Q: The target is a type II toxin-antitoxin system RelE/ParE family toxin from Pseudomonadota: MSRVQARLRPAAREDVLSEVRYYRREAGVVVAQRLRDVIQAALEQLEQQPSIGSPNLGATLQVQGLRTWRLDGFPLSIWYFPRGDHLDVVRLVGHRQDAYAVQLLLESDP

The starting nanobody, numbered sequentially along its chain, is: QVQLQESGGGLVQPGGSLRLSCAASGTISSFRVAGWYRQAPGKERELVASILKNDETDYAESVEGRFTISRDNVKNTLYLQMNSLKPEDTAMYYCRDLATNSWGQGTQVTVSS

In silico complex, binder last:
């Protein structure tokens, strides 16, 4: 049994809403809808295979268990912890957003 | 770090056509999510057209059917074909690579009536 359920923390849920609104404003409704689809597809893939995300950033930041997964076609990554019985989705982070990286490192858990 | 340079603007009569190009230097930009924007004097900058990696596109209602955004992955160049130009299309046109959040310097399009 390798499928677990993704649980988005409030901050991650807000990240998704913010990014969809950003792309809708900056690139239109077609692009924003594609972002929604890509996020959903990525979460479904991670639910099936929680360990496929990269551990490299977690090792660099000394955050035990942190994994990241890049969205197809967008400069965004899902940051998450596999927790055995669920996928703990902590943030959706832009690759050039230093502020998001700092926010994650502040360890502002729910 | 990535520089974008627009070209192809100019003065054109109503009903005419122009093709704008946006070249990326440094080979980092691939226009995976990219667009053209325009700003007329005294107005807010607005999205004109956007394109995704898989060639899905979106257009402002005011240009739909007249403008076509496209990308040449070999030349790493973004294009905007503008047909049936109208005086209200007069603006400074900017390209943007949203993946790198890079902007060009702009190219002026003037449609004289």
């Amino acid at each position: 049994m390798s499928r677990v359920q993704a649980r988005l923390r409030p901050a991650a849920r807000e990240d998704v809403l913010s990014e969809v609104r950003y792309y809708r404003r900056e690139a239109g409704v077609v692009v924003a809808q594609r972002l929604r689809d890509v996020i959903q597809a990525a979460l479904e893939q991670l639910e099936q295979q929680p360990s496929i995300g990269s551990p490299n950033l977690g090792a660099t930041l000394q955050v035990q268990g942190l994994r990241t997964w890049r969205l197809d076609g967008f400069p965004l990554s899902i940051w998450y912890f596999p927790r055995g019985d669920h996928l703990d989705v902590v943030r959706l982070v832009g690759h050039r957003q230093d502020a998001y990286a700092v926010q994650l490192l502040l360890e502002s858990d729910p | 770090q990535v520089q974008l340079q627009e070209s192809g603007g100019g003065l054109v009569q109503p009903g005419g056509s122009l093709r704008l190009s946006c070249a990326a230097s440094g080979t980092i930009s691939s226009f995976r999510v990219a667009g053209w924007y325009r700003q007329a004097p005294g107005k807010e900058r607005e999205l004109v057209a956007s394109i995704l990696k898989n060639d899905e596109t979106d257009y402002a209602e005011s240009v739909e059917g007249r403008f076509t955004i496209s990308r040449d992955n070999v030349k790493n160049t973004l294009y905007l074909q503008m047909n049936s130009l109208k005086p209200e299309d007069t603006a400074m046109y900017y390209c943007r690579d949203l993946a790198t959040n890079s902007w060009g310097q702009g190219t002026q399009v003037t449609v004289s009536s």

All structures and binding effects here are computed, with nothing measured in a laboratory.

What does D58G do in round 1?

A: The binder's D58, in CDR2, rests against target G28 and V30 and hydrogen-bonds to the backbone of V29 and V30. Replacing it brings a large predicted loss, with no reliable binding pose. Glycine probably fails because it offers neither packing surface nor side-chain hydrogen bonds.

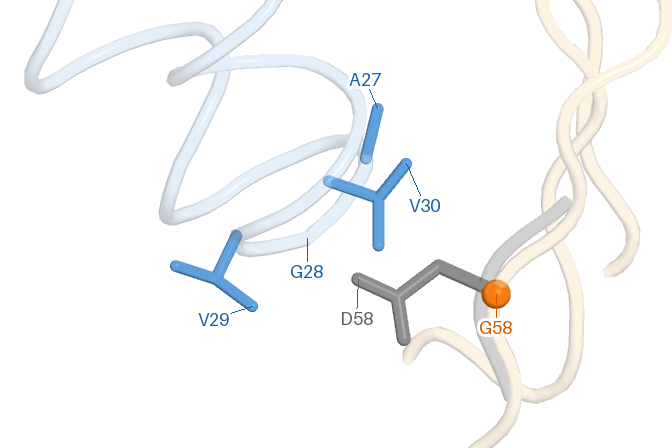
D58G beside target G28, V29 and V30, with the old side chain gray, the new one orange and the target's residues blue. Only one of the repeated predictions is pictured each time, with dashes for its possible hydrogen bonds; the description keeps to bonds found in a majority of the models.

Q: Round 2 tries R96M on the template, the best design so far, which is still the start. What happens?

A: Binder R96, in CDR3, hydrogen-bonds to target Y22 and forms a salt bridge with E26. The edit is predicted to be severely damaging. No convincing pose emerges, plausibly because methionine cannot reproduce arginine's polar contacts.

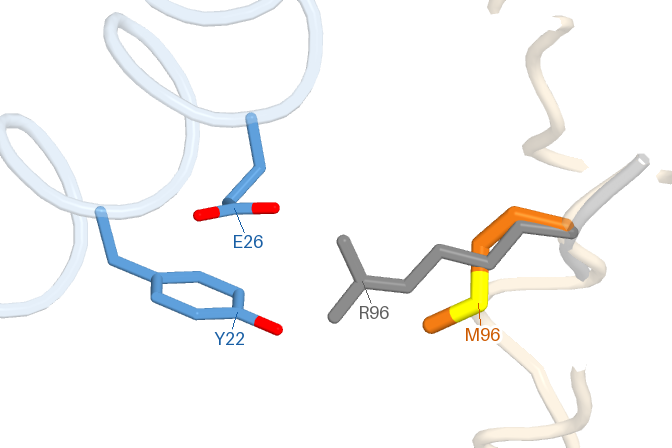
R96M near target Y22 and E26.

Q: And S50F in round 3?

A: S50, in CDR2, sits against target A27 and hydrogen-bonds to its backbone. The variant is a far poorer predicted binder, and its placement is uncertain. Phenylalanine lacks the hydroxyl and may be too bulky so near the target's main chain.

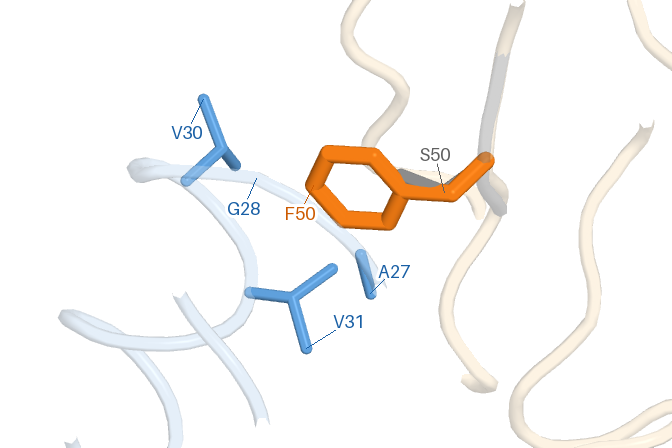
S50F with target A27, G28, V30 and V31.

Q: How does N101W fare in round 4?

A: N101, in CDR3, only grazes target Y22. The predicted loss is large, leaving no dependable pose. That faint contact hardly explains it, though tryptophan might crowd the interface or disturb the loop.

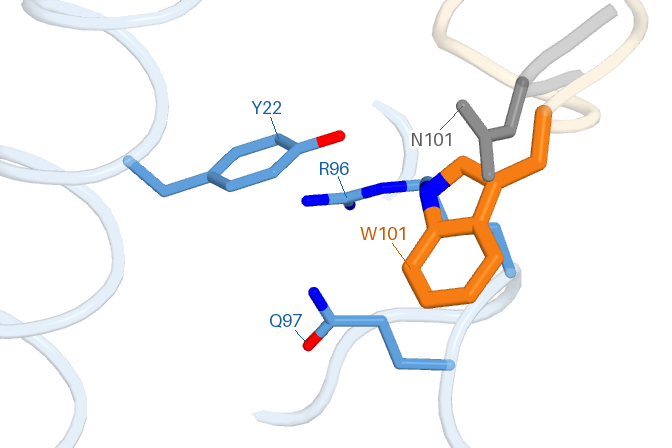
N101W near the target's Y22, R96 and Q97.

Q: What about L52P in round 5?

A: L52, in CDR2, lies against target V31, R34 and F74. Proline is predicted to be highly damaging. The complex has no trustworthy arrangement, perhaps because proline restricts the CDR2 backbone while removing leucine's packing.

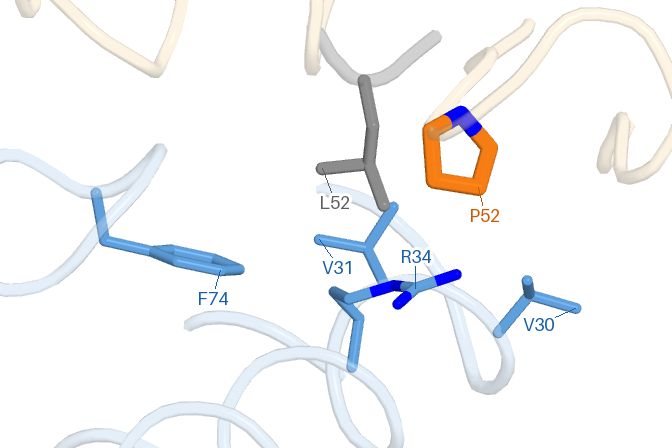
L52P facing target V30, V31, R34 and F74.

Q: Round 6 combines L52V+N54D. What follows?

A: L52 has those same contacts, while nearby N54 brushes target R34. The pair is predicted to be advantageous and becomes the template. V52 meets V30, V31 and R34, and D54 still only brushes R34.

The pose shifts: binder R32 gains a salt bridge with target D72, V33 trades Y23 for V31, and A99 reaches G73. Binder S50 and L98 stop packing against A27 and E26, respectively. The shorter valine may let the nanobody settle differently, but neither edit can be credited alone.

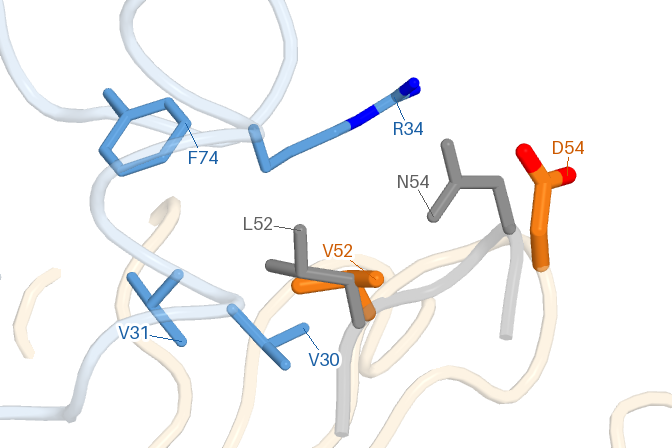
L52V+N54D with target V30, V31, R34 and F74.

Q: What does L98M do in round 7?

A: L98, in CDR3, leans on target Y23. Methionine gives a predicted gain and is carried forward into the template. It lightly touches Y23, A27, G73, F74 and P75. Binder A99 gains a main-chain hydrogen bond with G73, while binder R96 loses its salt bridge to E26. Methionine's flexibility may help CDR3 fit against the target loop around G73.

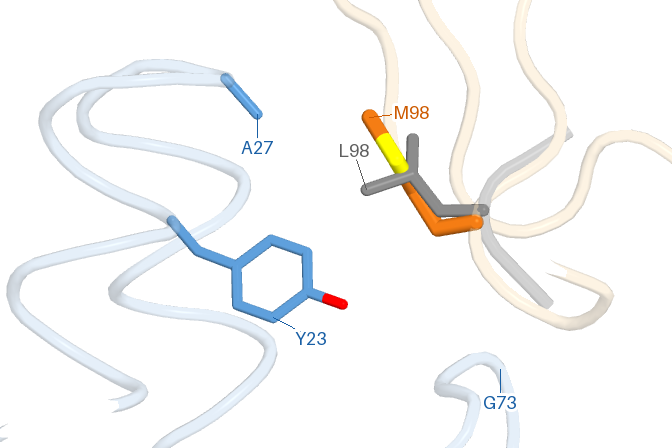
L98M among target Y23, A27 and G73.

Q: Round 8 makes R32K. How does it compare?

A: R32, in CDR1, lies against target D72 and forms a salt bridge with it. Lysine makes a much poorer predicted binder. The bridge survives and M98 packs more closely on target Y23, A27 and V31, but binder D58 loses its hydrogen bond to V30. These changes don't readily explain so large a drop.

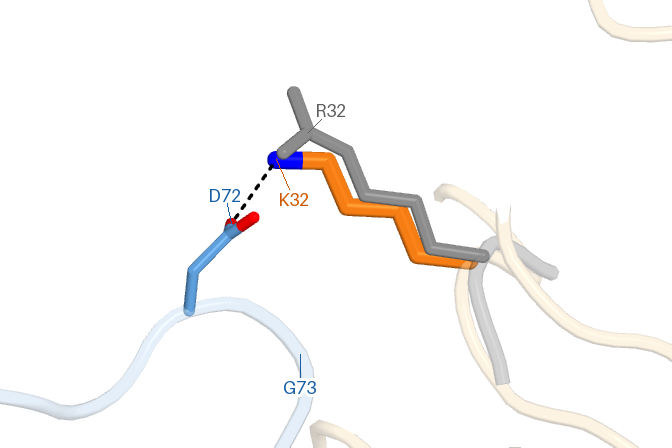
R32K beside target D72 and G73.

Q: And R32K+D58I in round 9?

A: R32 pairs with target D72, and D58 holds the stretch from G28 to V30. Together the edits bring a heavy predicted loss, without a credible pose. Isoleucine cannot make aspartate's hydrogen bonds, but R32K is already costly alone, so the share due to D58I is unclear.

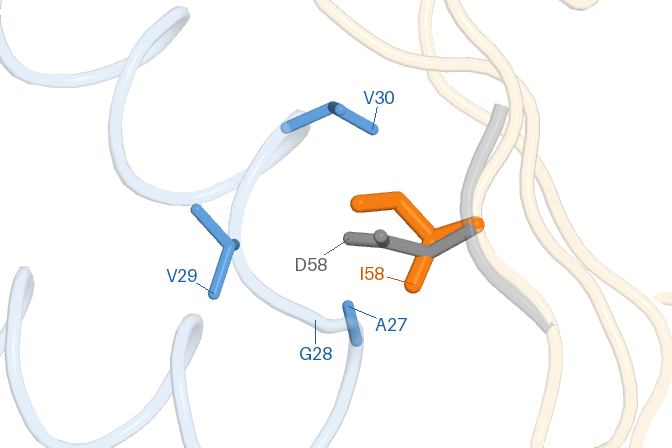
D58I against target G28, V29 and V30.

Q: What comes of V33H+R96M in round 10?

A: V33, in CDR1, nestles against target V31, G73 and F74, while binder R96 hydrogen-bonds to Y22. This combination is predicted to be very damaging, and no reliable pose is found. Histidine may suit that nonpolar patch badly, although R96M, judging by round 2, could account for the result.

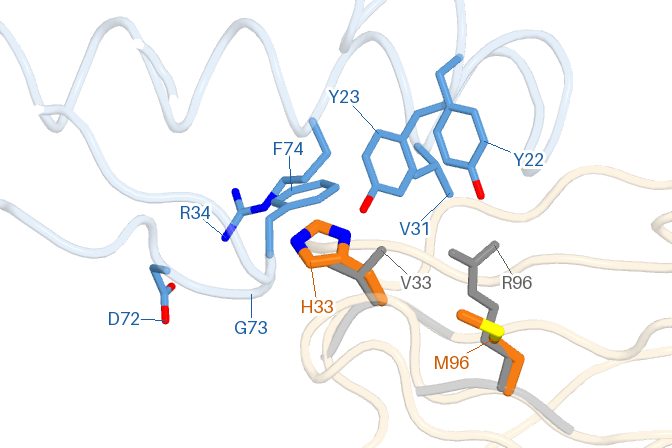
V33H+R96M with target Y22, V31, G73 and F74.

Q: Round 11 tries M98K. What is the effect?

A: M98 has light contacts with target Y23, A27 and the loop from G73 to P75. The predicted loss is steep, and the binder's position becomes uncertain. Lysine is similarly long and flexible, so the likely problem is its charge in largely nonpolar surroundings.

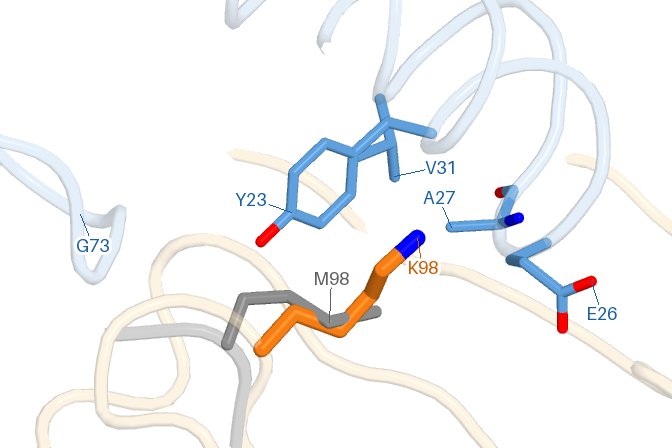
M98K near target Y23, E26, A27 and G73.

Q: How about N101D in round 12?

A: In this template, binder N101 rests on P75 and the target's own R96. Aspartate is predicted to be tolerated, with essentially no change, so the template keeps N101. D101 retains the P75 contact and adds a salt bridge and a backbone hydrogen bond with target R96. The cost of stripping water from the charges may cancel their attraction.

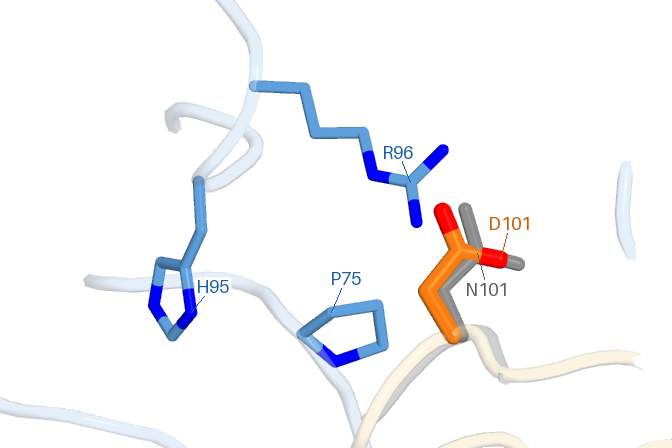
N101D beside the target's P75, H95 and R96.

Q: What does R32E do in round 13?

A: It replaces the arginine paired with target D72. The result is a poorer predicted binder. E32 has no lasting target contact, and binder K53 stops packing against R34. Repulsion from D72 is plausible, but charge cannot be the whole story, since lysine fares worse still.

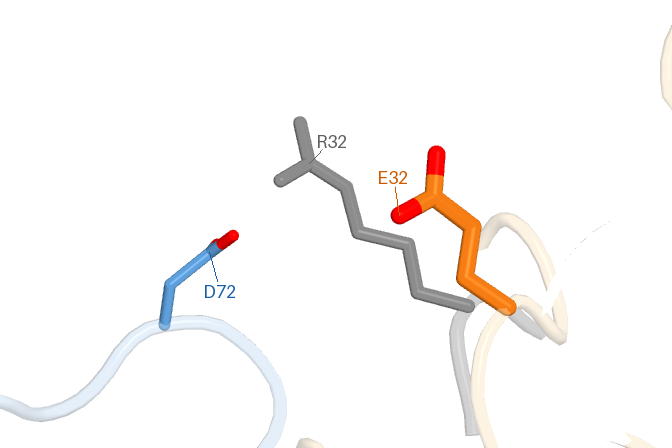
R32E near target D72.

Q: Round 14 makes E56R. What happens?

A: E56, in CDR2, lies against target V30. The charge reversal is predicted to be tolerated, about level with the template, and is not kept. R56 skims V30, Q33, R34 and D37, which suggests a peripheral position with little charge preference.

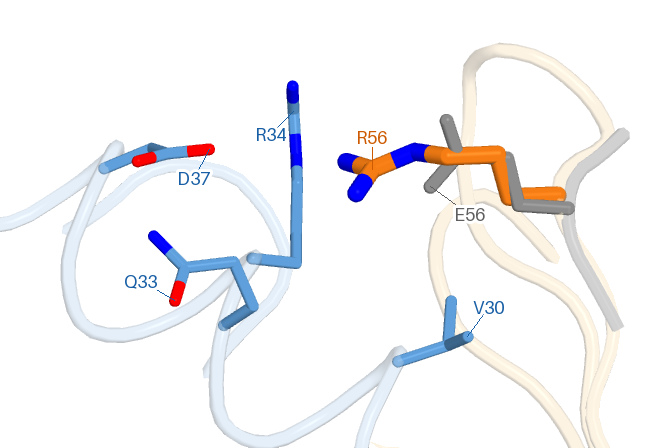
E56R with target V30, Q33, R34 and D37.

Q: And R96E+M98L in round 15?

A: Binder R96 hydrogen-bonds to target Y22, and M98 lightly touches Y23, A27 and the G73 loop. The variant is a far poorer predicted binder, with no convincing pose. Glutamate may be repelled by target E26, and leucine undoes the round 7 edit. Their separate effects are unresolved.

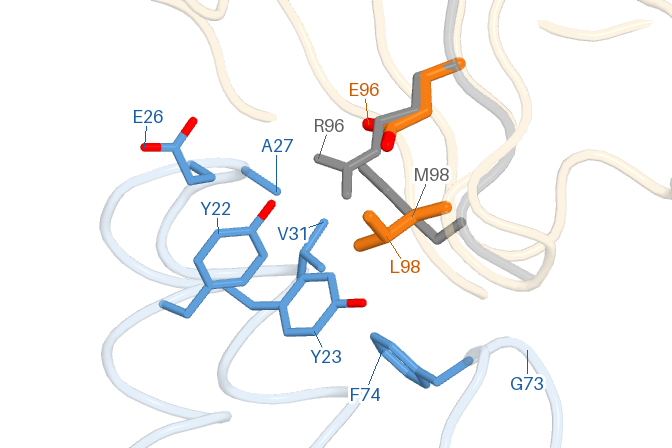
R96E+M98L near target Y22, Y23, E26 and F74.

Q: How does R32G+D58W fare in round 16?

A: R32 supplies the bridge to target D72, and D58 the hydrogen bonds to V29 and V30. There is a predicted loss, though milder than with the other edits at 58. G32 makes no steady contact, and W58 packs on G28 and V30 without those bonds. Its broad ring may partly compensate, but the two edits cannot be separated.

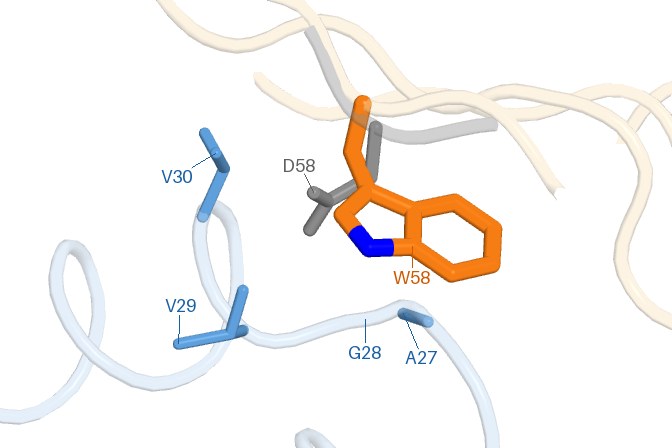
D58W against target G28, V29 and V30.

Q: What about V33I+V52L in round 17?

A: V33 contacts target V31, G73 and F74, and V52 contacts V30, V31 and R34. Enlarging both is predicted to be strongly damaging. I33 loses G73, L52 loses V30, and binder A99 loses its hydrogen bond with G73.

Binder S50 regains packing on A27, while K53 leaves the like-charged R34 and bridges to D72, and D54 bridges to R34. Those gains evidently do not compensate. The added bulk, from either edit or both, may prevent a snug fit.

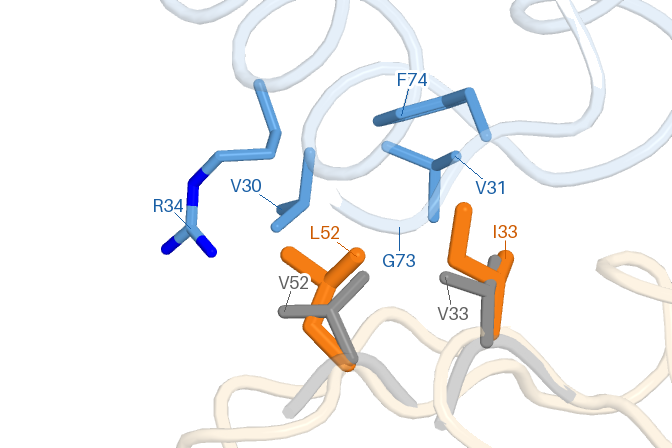
V33I+V52L with target V30, V31, R34, G73 and F74.

Q: Which design comes out best overall?

A: The round 7 template, carrying L52V+N54D+L98M. It is a far better predicted binder than the start, although its modelled interface is only moderately certain. Its sequence is: QVQLQESGGGLVQPGGSLRLSCAASGTISSFRVAGWYRQAPGKERELVASIVKDDETDYAESVEGRFTISRDNVKNTLYLQMNSLKPEDTAMYYCRDMATNSWGQGTQVTVSS

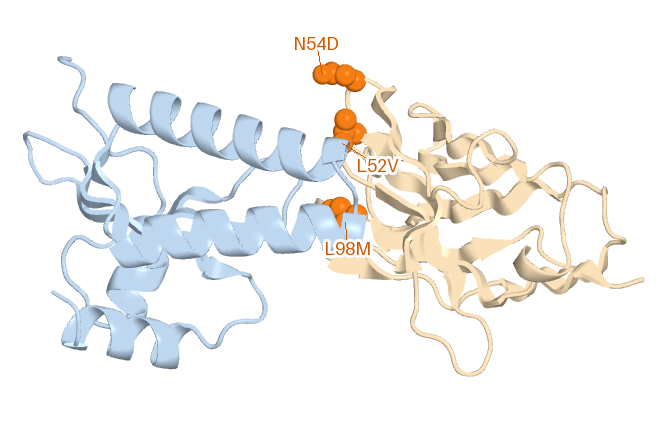
The whole final complex, with the target pale blue, the binder pale orange and side chains that differ from the start as orange spheres.

Q: What does this target want from a binder?

A: The predictions favor polar partners for its exposed backbone. Binder D58 bonds to target V29 and V30, S50 to A27, framework Y37 to E26, and the main chain of A99 to G73. They also favor arginine at binder 32, facing D72, and at binder 96, facing Y22. Even lysine substitutes poorly at 32.

Around target V30, V31 and F74, compact nonpolar side chains do best, with valines at binder 33 and 52, though their evidence comes largely from paired edits. Position 98 prefers flexible, uncharged methionine. Position 56 accepts either charge, and 101 accepts asparagine or aspartate.

The predictions argue against bulky rings at 50 or 101, proline at 52, glycine at 58, lysine at 98 and enlarging both valines together. Extra salt bridges do not reliably improve predicted binding here, so close fit and the backbone hydrogen bonds appear to be the better guides.